# Mutations in a minibinder against UPF0125 protein KSP9073_03328

The target was UPF0125 protein KSP9073_03328, from Gammaproteobacteria.

Target sequence: MQREAEGITCEVAWATPASQYLEVITVPSGTTVLGALEASGLCSKVNELCSVPMETLTLGIFGEHVKSPSDQVVRQGERIEVYRPLQVDPKQARRARARRKV

Starting binder: SEARLQRIYELADEIGDAESEEEMKRLEEEILELVPPKYREELRRRLNRALEQAKKEFPWGETVQYISNTIWTFVVAMAAQ

Backbone model:
Amino acid sequence: MQREAEGITCEVAWATPASQYLEVITVPSGTTVLGALEASGLCSKVNELCSVPMETLTLGIFGEHVKSPSDQVVRQGERIEVYRPLQVDPKQARRARARRKV
Amino acid sequence: SEARLQRIYELADEIGDAESEEEMKRLEEEILELVPPKYREELRRRLNRALEQAKKEFPWGETVQYISNTIWTFVVAMAAQ
């Protein structure tokens, strides 16, 4: 009888004032960070993420930025942290331009 | 405990708007004082490392948002234990 391939266990987390999710998933060894995020289904469960391409998200593992989610392999016990987009508020940027300082 | 968590989240949001590293670090210390002692040194270590990396990769405005996100996800995971 053929043994199933060993999996690794990792967490996927999202937290904002409006919604907090922590998912524990098991994925095949060798799964990338992006692959684990896809397998978790987190982006389908979080309304803020449903129209956001996963490859554009800012992700961390224990606070360390994952620069290439499609290339980095997730390891046993790691937590993939899905962050809110790191962008200047458009209204704030527009306001700053309109108020141009002397 | 619930009030404590709410205060931590409020401070984390304030970090996202910090205009200087000094202001950010002051807010981080307030958060660390509210976190249970057994998690403090882990959170401090992770935040120091995250800041060092993020400053190299992002402008300051995005750096503080990154740190805010790190705290939010850490606290959610801490609360789940």
């Amino acid at each position: 009888m053929q043994r199933e391939a060993e999996g690794i266990t990792c967490e996927v987390a999202w937290a904002t004032p409006a919604s907090q999710y922590l998912e524990v998933i098991t994925v095949p060894s060798g799964t990338t960070v992006l692959g684990a995020l896809e397998a978790s289904g987190l982006c389908s469960k979080v309304n803020e993420l449903c129209s956001v391409p996963m490859e554009t998200l800012t992700l961390g593992i224990f606070g360390e930025h994952v620069k290439s989610p499609s290339d980095q392999v997730v390891r046993q016990g790691e937590r993939i942290e899905v962050y809110r987009p790191l962008q200047v508020d458009p209204k704030q940027a527009r306001r700053a331009r309109a108020r141009r300082k002397v | 405990s619930e009030a404590r968590l709410q205060r931590i989240y409020e401070l984390a949001d304030e970090i996202g708007d910090a205009e200087s590293e000094e202001e950010m670090k002051r807010l981080e210390e307030e958060i660390l004082e509210l976190v249970p002692p057994k998690y403090r040194e882990e959170l401090r270590r992770r935040l120091n490392r995250a800041l060092e990396q993020a400053k190299k990769e992002f402008p300051w405005g995005e750096t503080v948002q990154y740190i805010s996100n790190t705290i939010w996800t850490f606290v959610v995971a801490m609360a789940a234990q």

All structures and binding outcomes here were computed predictions, and none was measured experimentally.

## Binder helices 3 and 4

The first mutant combined R46N, Q53F and Y66S. Binder Arg46 had rested on target Phe62, and Gln53 on target Glu64 and His65, hydrogen bonding to the latter's backbone. Binder Tyr66 had nestled among target Thr58, Gly63, His65 and Tyr83, bonding to the Gly63 and His65 backbone.

There was reason to expect weaker binding than with the starting design. Asn46 and Phe53 kept their neighbours, but the backbone bonds disappeared and Ser66 made no lasting contact. Losing the tyrosine was a plausible cause, though not an isolated one.

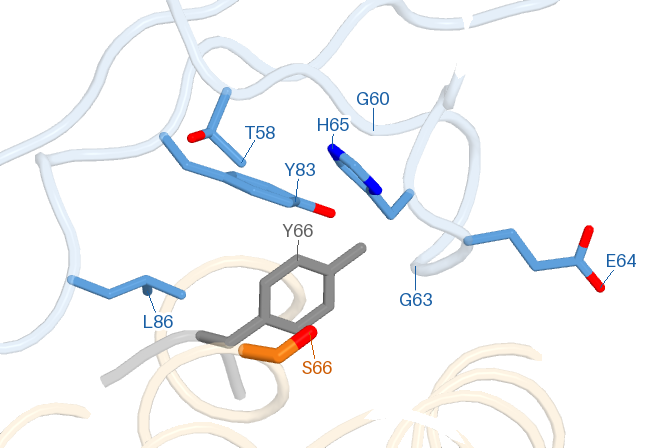
Y66S near target Thr58, Gly63, His65 and Tyr83, with the old side chain gray, the new one orange and target residues blue. In every panel, a dashed line is a polar contact in that particular model; the text follows the consensus of the predictions, so the two can differ.

N69M replaced a helix 4 asparagine that lay against target Tyr83 and hydrogen bonded to the backbone of Arg84. Under this mutation, the interface was predicted to become stronger. Met69 gave up the bond but touched both Tyr83 and Arg84, so its longer, nonpolar side chain may have repaid the loss in this setting. This became the best design so far.

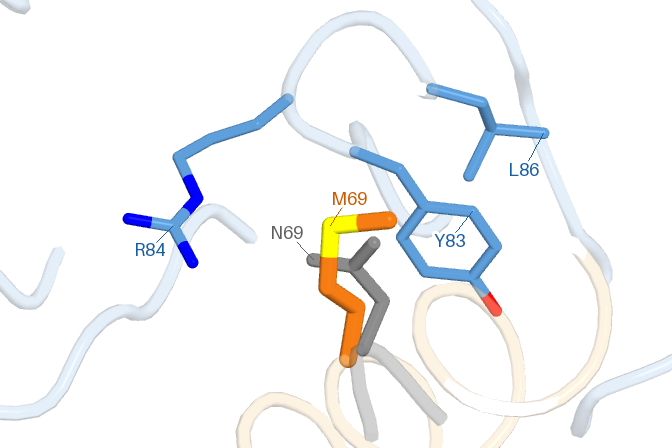
N69M beside target Tyr83, Arg84 and Leu86.

E57P, E62R and F74M came next. Binder Glu57 had a hydrogen bond to target His65 and a salt bridge to Lys67. In helix 4, Glu62 leaned on target Leu86 and Val88, while Phe74 grazed target Arg79.

The mutant was expected to bind far less avidly than the best design so far. It could not be placed reliably on the target, leaving no contacts to interpret. Proline may have distorted helix 3, but the other mutations could also have contributed.

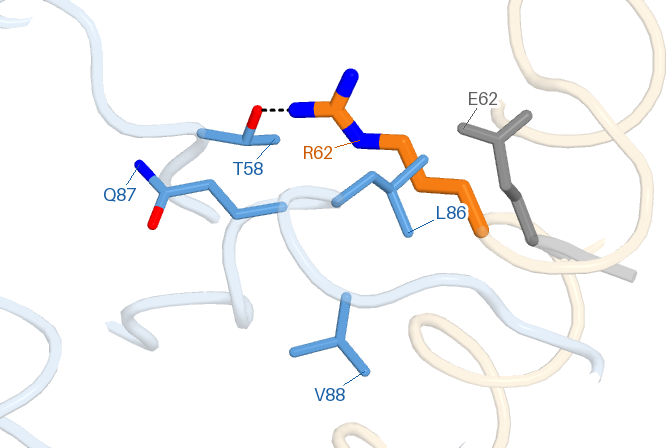
E62R with target Leu86, Gln87 and Val88.

R49E, E57R and T70R changed binder Arg49, which had a salt bridge to target Glu64; Glu57, the partner of target Lys67; and Thr70, which touched target Gly63 and hydrogen bonded to Tyr83. The prediction gave reason to expect much weaker binding, and no dependable arrangement emerged. The reversals put like charges where opposite ones had paired, and arginine was perhaps too bulky for position 70.

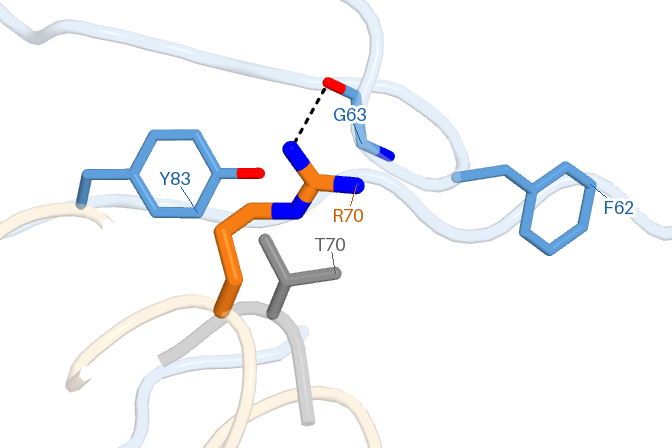
T70R near target Phe62, Gly63 and Tyr83.

E57R was then tried alone, replacing the binder glutamate that engaged target His65 and Lys67. The modelled interface became weaker. Arg57 still touched and hydrogen bonded to His65, but contact with Lys67 was gone, suggesting that the negative charge mattered. The drop was smaller than in the preceding mutant, so R49E, T70R or both had probably added to that loss.

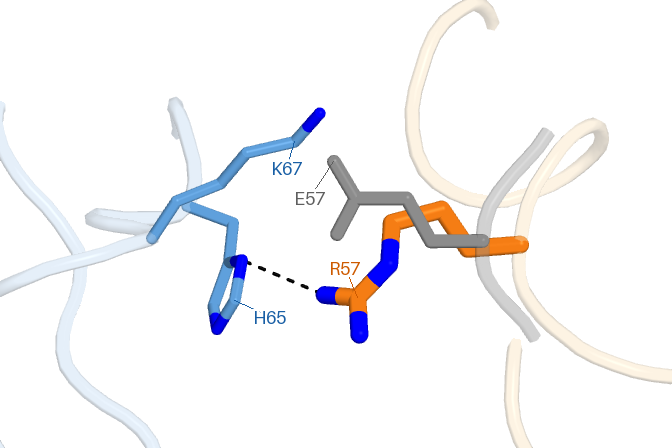
E57R beside target His65 and Lys67.

R46E, E57Q and E62I altered the binder residues facing target Phe62, His65 with Lys67, and Leu86 with Val88, respectively. This binder was predicted to hold the target much less avidly than the best design so far.

It settled in a different position. Glu46 had no stable partner, Gln57 met target Glu64 and the His65 backbone, and Ile62 lay against target Thr58, Tyr83 and Leu86. The new nonpolar packing apparently did not make up for the lost Phe62 contact and Lys67 salt bridge.

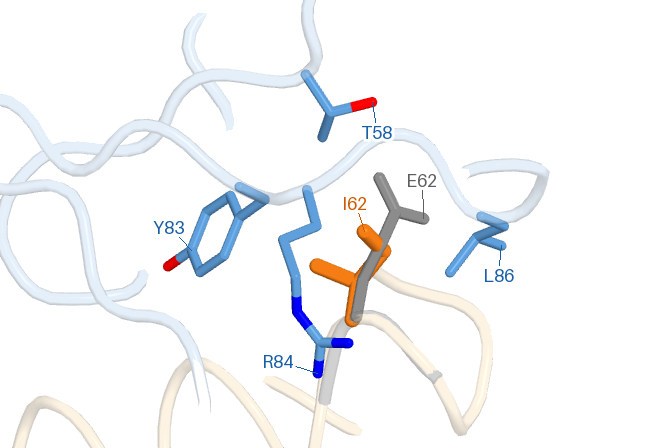
E62I near target Thr58, Tyr83 and Leu86, with the old binder laid onto the new pose.

Another mutant joined E57R, E62M and Y66Q. Binder Glu57 had paired with target Lys67, Glu62 had met target Leu86 and Val88, and Tyr66 had bonded to the target backbone at Gly63 and His65. Far weaker binding was to be expected, and the complex had no trustworthy geometry. Since E57R alone had cost less, the other mutations probably contributed, perhaps through loss of the aromatic ring.

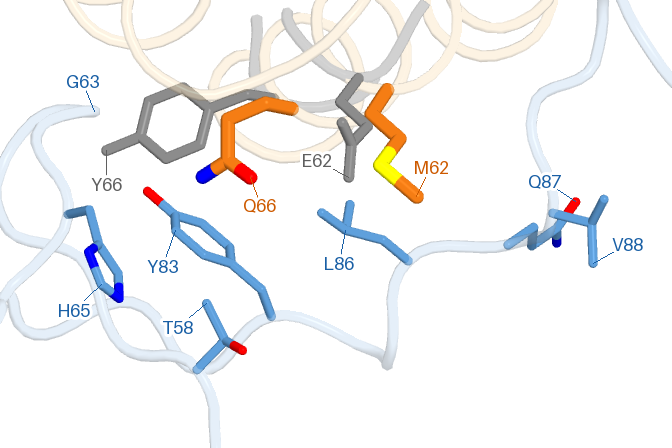
Y66Q and E62M among target Thr58, Gly63, His65, Tyr83, Leu86 and Val88.

R49Y, F58Q and F74E replaced the binder arginine paired with target Glu64, a loop phenylalanine against target His65 and Leu86, and a helix 4 phenylalanine that only brushed target Arg79. Under these mutations, the computed interface weakened greatly, and the binder's placement was uncertain. Removing a salt bridge while making hydrophobic positions polar may have harmed both the interface and the binder's own packing.

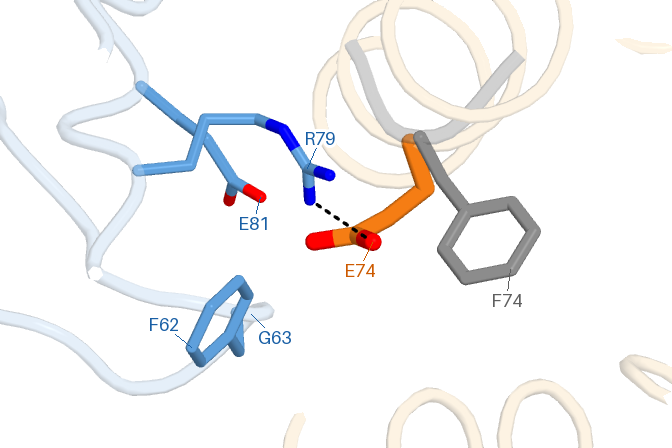
F74E near target Phe62, Arg79 and Glu81.

## Helix 4 against the target's strands and loops

W72F was made on the best design so far, which still carried only N69M. Binder Trp72 had spanned target Ala15, Thr16, Pro17 and Arg84. The mutant was expected to bind far less avidly. Phe72 retained Ala15 through Pro17 but missed Arg84, and binder Thr70 lost target Gly63. The larger indole ring seemed necessary to bridge these separate stretches of the target.

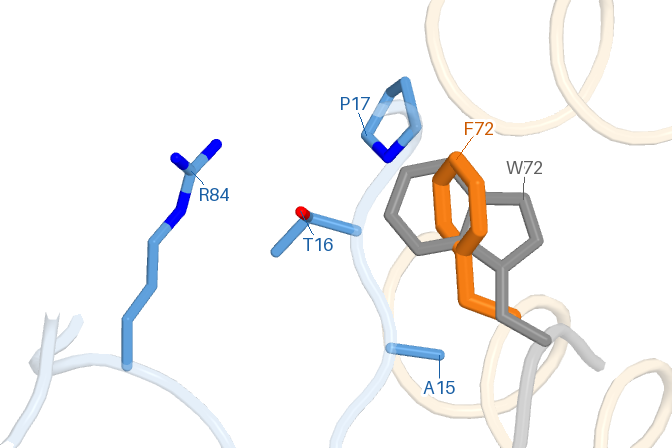
W72F with target Ala15, Thr16, Pro17 and Arg84.

V76I added a carbon to binder Val76, which sat against target Ala15 and Gln20. There was reason to expect much weaker binding. Ile76 kept those neighbours, but packing was lost between binder Tyr9 and target Gln20, binder Glu57 and target Lys67, and binder Trp72 and target Arg84. Extra bulk in a tight spot may have nudged the surfaces apart.

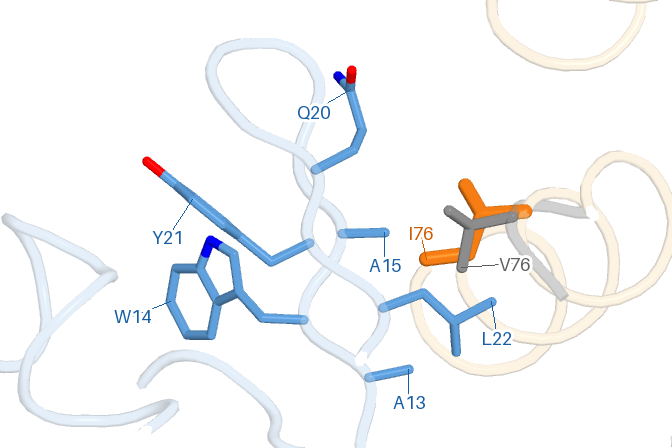
V76I near target Ala15, Gln20 and Leu22.

T70V exchanged a hydroxyl for a methyl group at binder Thr70, which touched target Gly63 and hydrogen bonded to Tyr83. The interface was predicted to become stronger. Val70 stayed against Gly63 without the bond, and binder Glu57 lost its packing against target Lys67. These contacts did not explain the gain, though a nonpolar group of similar size may have been easier to bury. T70V was carried forward alongside N69M.

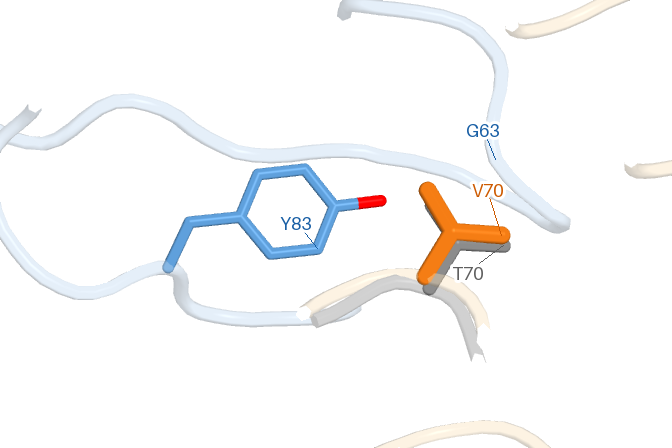
T70V beside target Gly63 and Tyr83.

N48D, Y66F and M69N followed. Binder Asn48, in helix 3, had no regular target partner, Tyr66 bonded to the backbone of target Gly63 and His65, and Met69 lay on target Tyr83 and Arg84.

This mutant was expected to bind less avidly than the best design so far. Phe66 preserved the ring's packing but lost the hydrogen bonds, Asn69 regained its bond to the Arg84 backbone, and Asp48 remained unengaged. The missing tyrosine hydroxyl was a likely cause, although M69N could have shared responsibility.

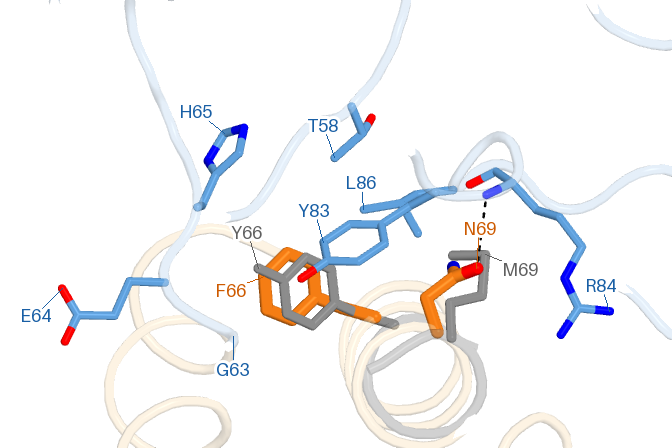
Y66F and M69N with target Gly63, His65, Tyr83 and Arg84.

## Helix 1 and its surroundings

Y9L, M69N and V76A were tried together. Binder Tyr9, in helix 1, had touched target Gln20, Met69 had covered target Tyr83 and Arg84, and Val76 had met target Ala15 and Gln20.

The prediction pointed to stronger binding. Leu9 met target Pro17, Ala76 kept only Gln20, and Asn69 bonded to the Arg84 backbone while retaining the packing there. Binder Asp13 also gained a salt bridge to Arg84. Smaller side chains at 9 and 76 may have let the helices settle closer, but no single mutation could be credited. All three were carried forward.

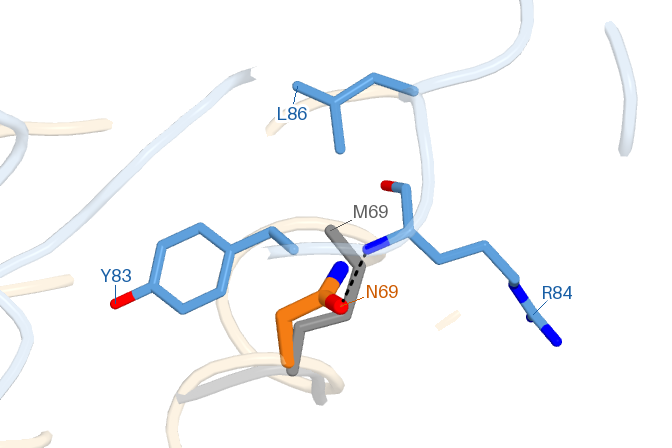
M69N beside target Tyr83, Arg84 and Leu86.

E19D shortened a binder loop glutamate that only skimmed target Lys91. The modelled interface became neither clearly stronger nor weaker. Asp19 had no persistent contact, consistent with a peripheral position that contributed little. Glu19 was retained.

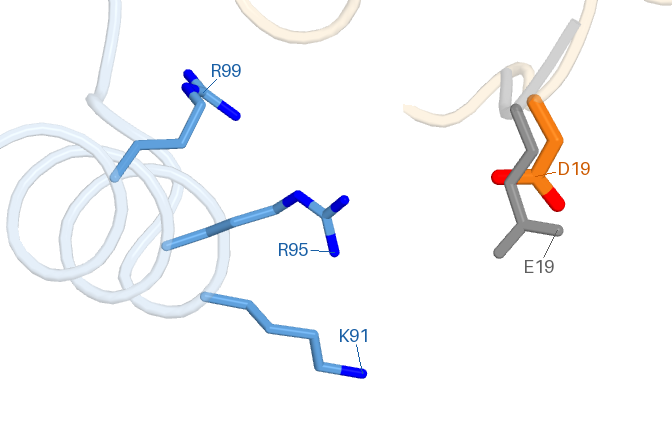
E19D near target Lys91, Arg95 and Arg99.

D13E lengthened binder Asp13, which lay against target Pro17 and paired with Arg84. The mutant was expected to bind about as avidly as the best design so far. Glu13 preserved both interactions, suggesting that either acidic side chain could reach the arginine. Asp13 stayed.

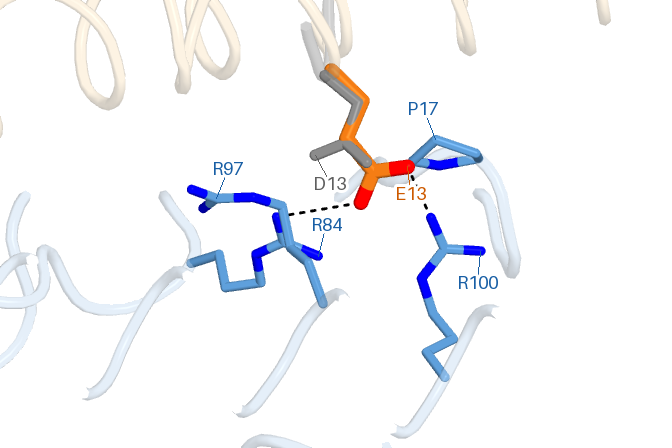
D13E with target Pro17 and Arg84.

## Around target Phe62, Arg79 and Arg84

R46Y, E57K and A77L were combined. Binder Arg46 had touched target Phe62 and bonded to its backbone, Glu57 had engaged target His65 and Lys67, and Ala77 had rested on target Arg79.

There was reason to expect far weaker binding. Tyr46 gained hydrogen bonds to target Arg79 and Glu81, and Leu77 reached target Ala13 and Ala15. However, Lys57 scarcely met its neighbours, and the salt bridges from binder positions 13, 49 and 57 disappeared. The added local contacts apparently could not replace those charge pairs.

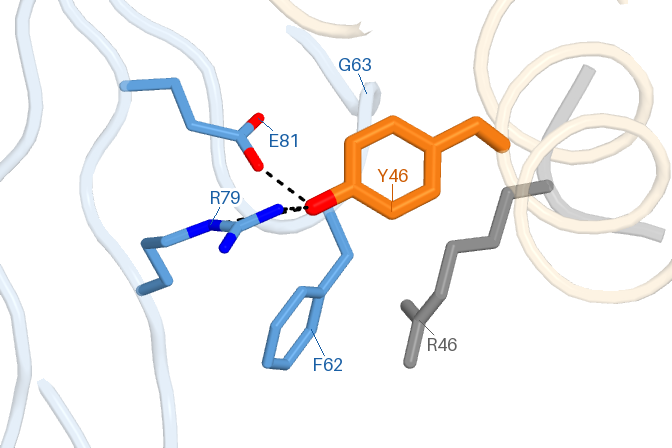
R46Y among target Phe62, Gly63, Arg79 and Glu81.

N69M was tried again, now alongside Leu9, Val70 and Ala76. Binder Asn69 lay on target Tyr83 and Arg84 and bonded to the Arg84 backbone. Here the interface was predicted to become much weaker. Met69 kept the packing but lost that bond, and binder Asp13 lost its salt bridge to Arg84. Asparagine may have held Arg84 in position for Asp13. That pairing had been absent from the starting design, which could explain why the same mutation had helped there.

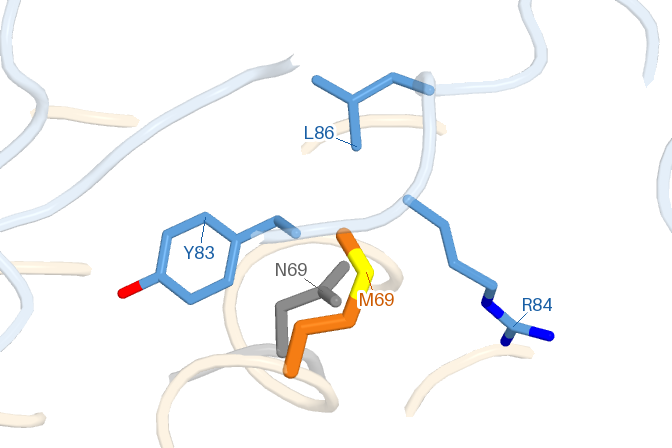
N69M with target Tyr83, Arg84 and Leu86.

## The whole interface

The best design overall carried Y9L, T70V and V76A, with position 69 back at asparagine. It was predicted to bind far more strongly than the starting design.

Final binder: SEARLQRILELADEIGDAESEEEMKRLEEEILELVPPKYREELRRRLNRALEQAKKEFPWGETVQYISNVIWTFVAAMAAQ

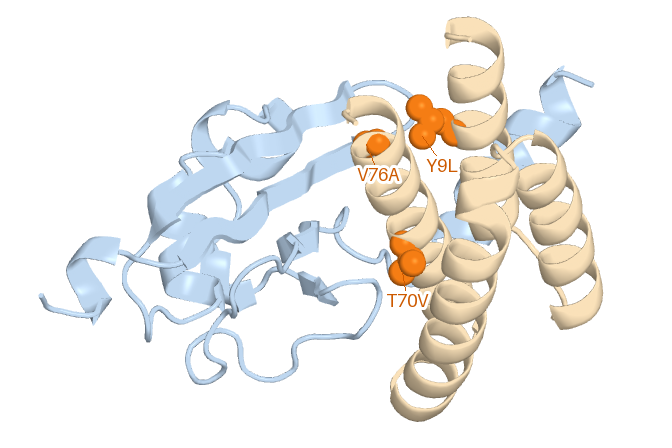
The final complex, with the target pale blue, the binder pale orange and side chains that differ from the start as orange spheres.

The predictions favored an interface built around binder helix 4. They preferred tryptophan at 72 to span target Ala15 through Pro17 and Arg84, valine at 70 against target Gly63, and a small side chain at 76. Tyrosine at 66 supplied both packing and backbone hydrogen bonds, although it was only changed in combination. At 69, methionine was preferred initially, but asparagine was favored once an acidic residue at 13 paired with target Arg84.

On helix 3, the predictions favored complementary charges: glutamate at 57 opposite target Lys67 and, less certainly, arginine at 49 opposite target Glu64. They argued against reversing those charges, shrinking the ring at 72, enlarging position 76, or gaining local packing at the expense of salt bridges.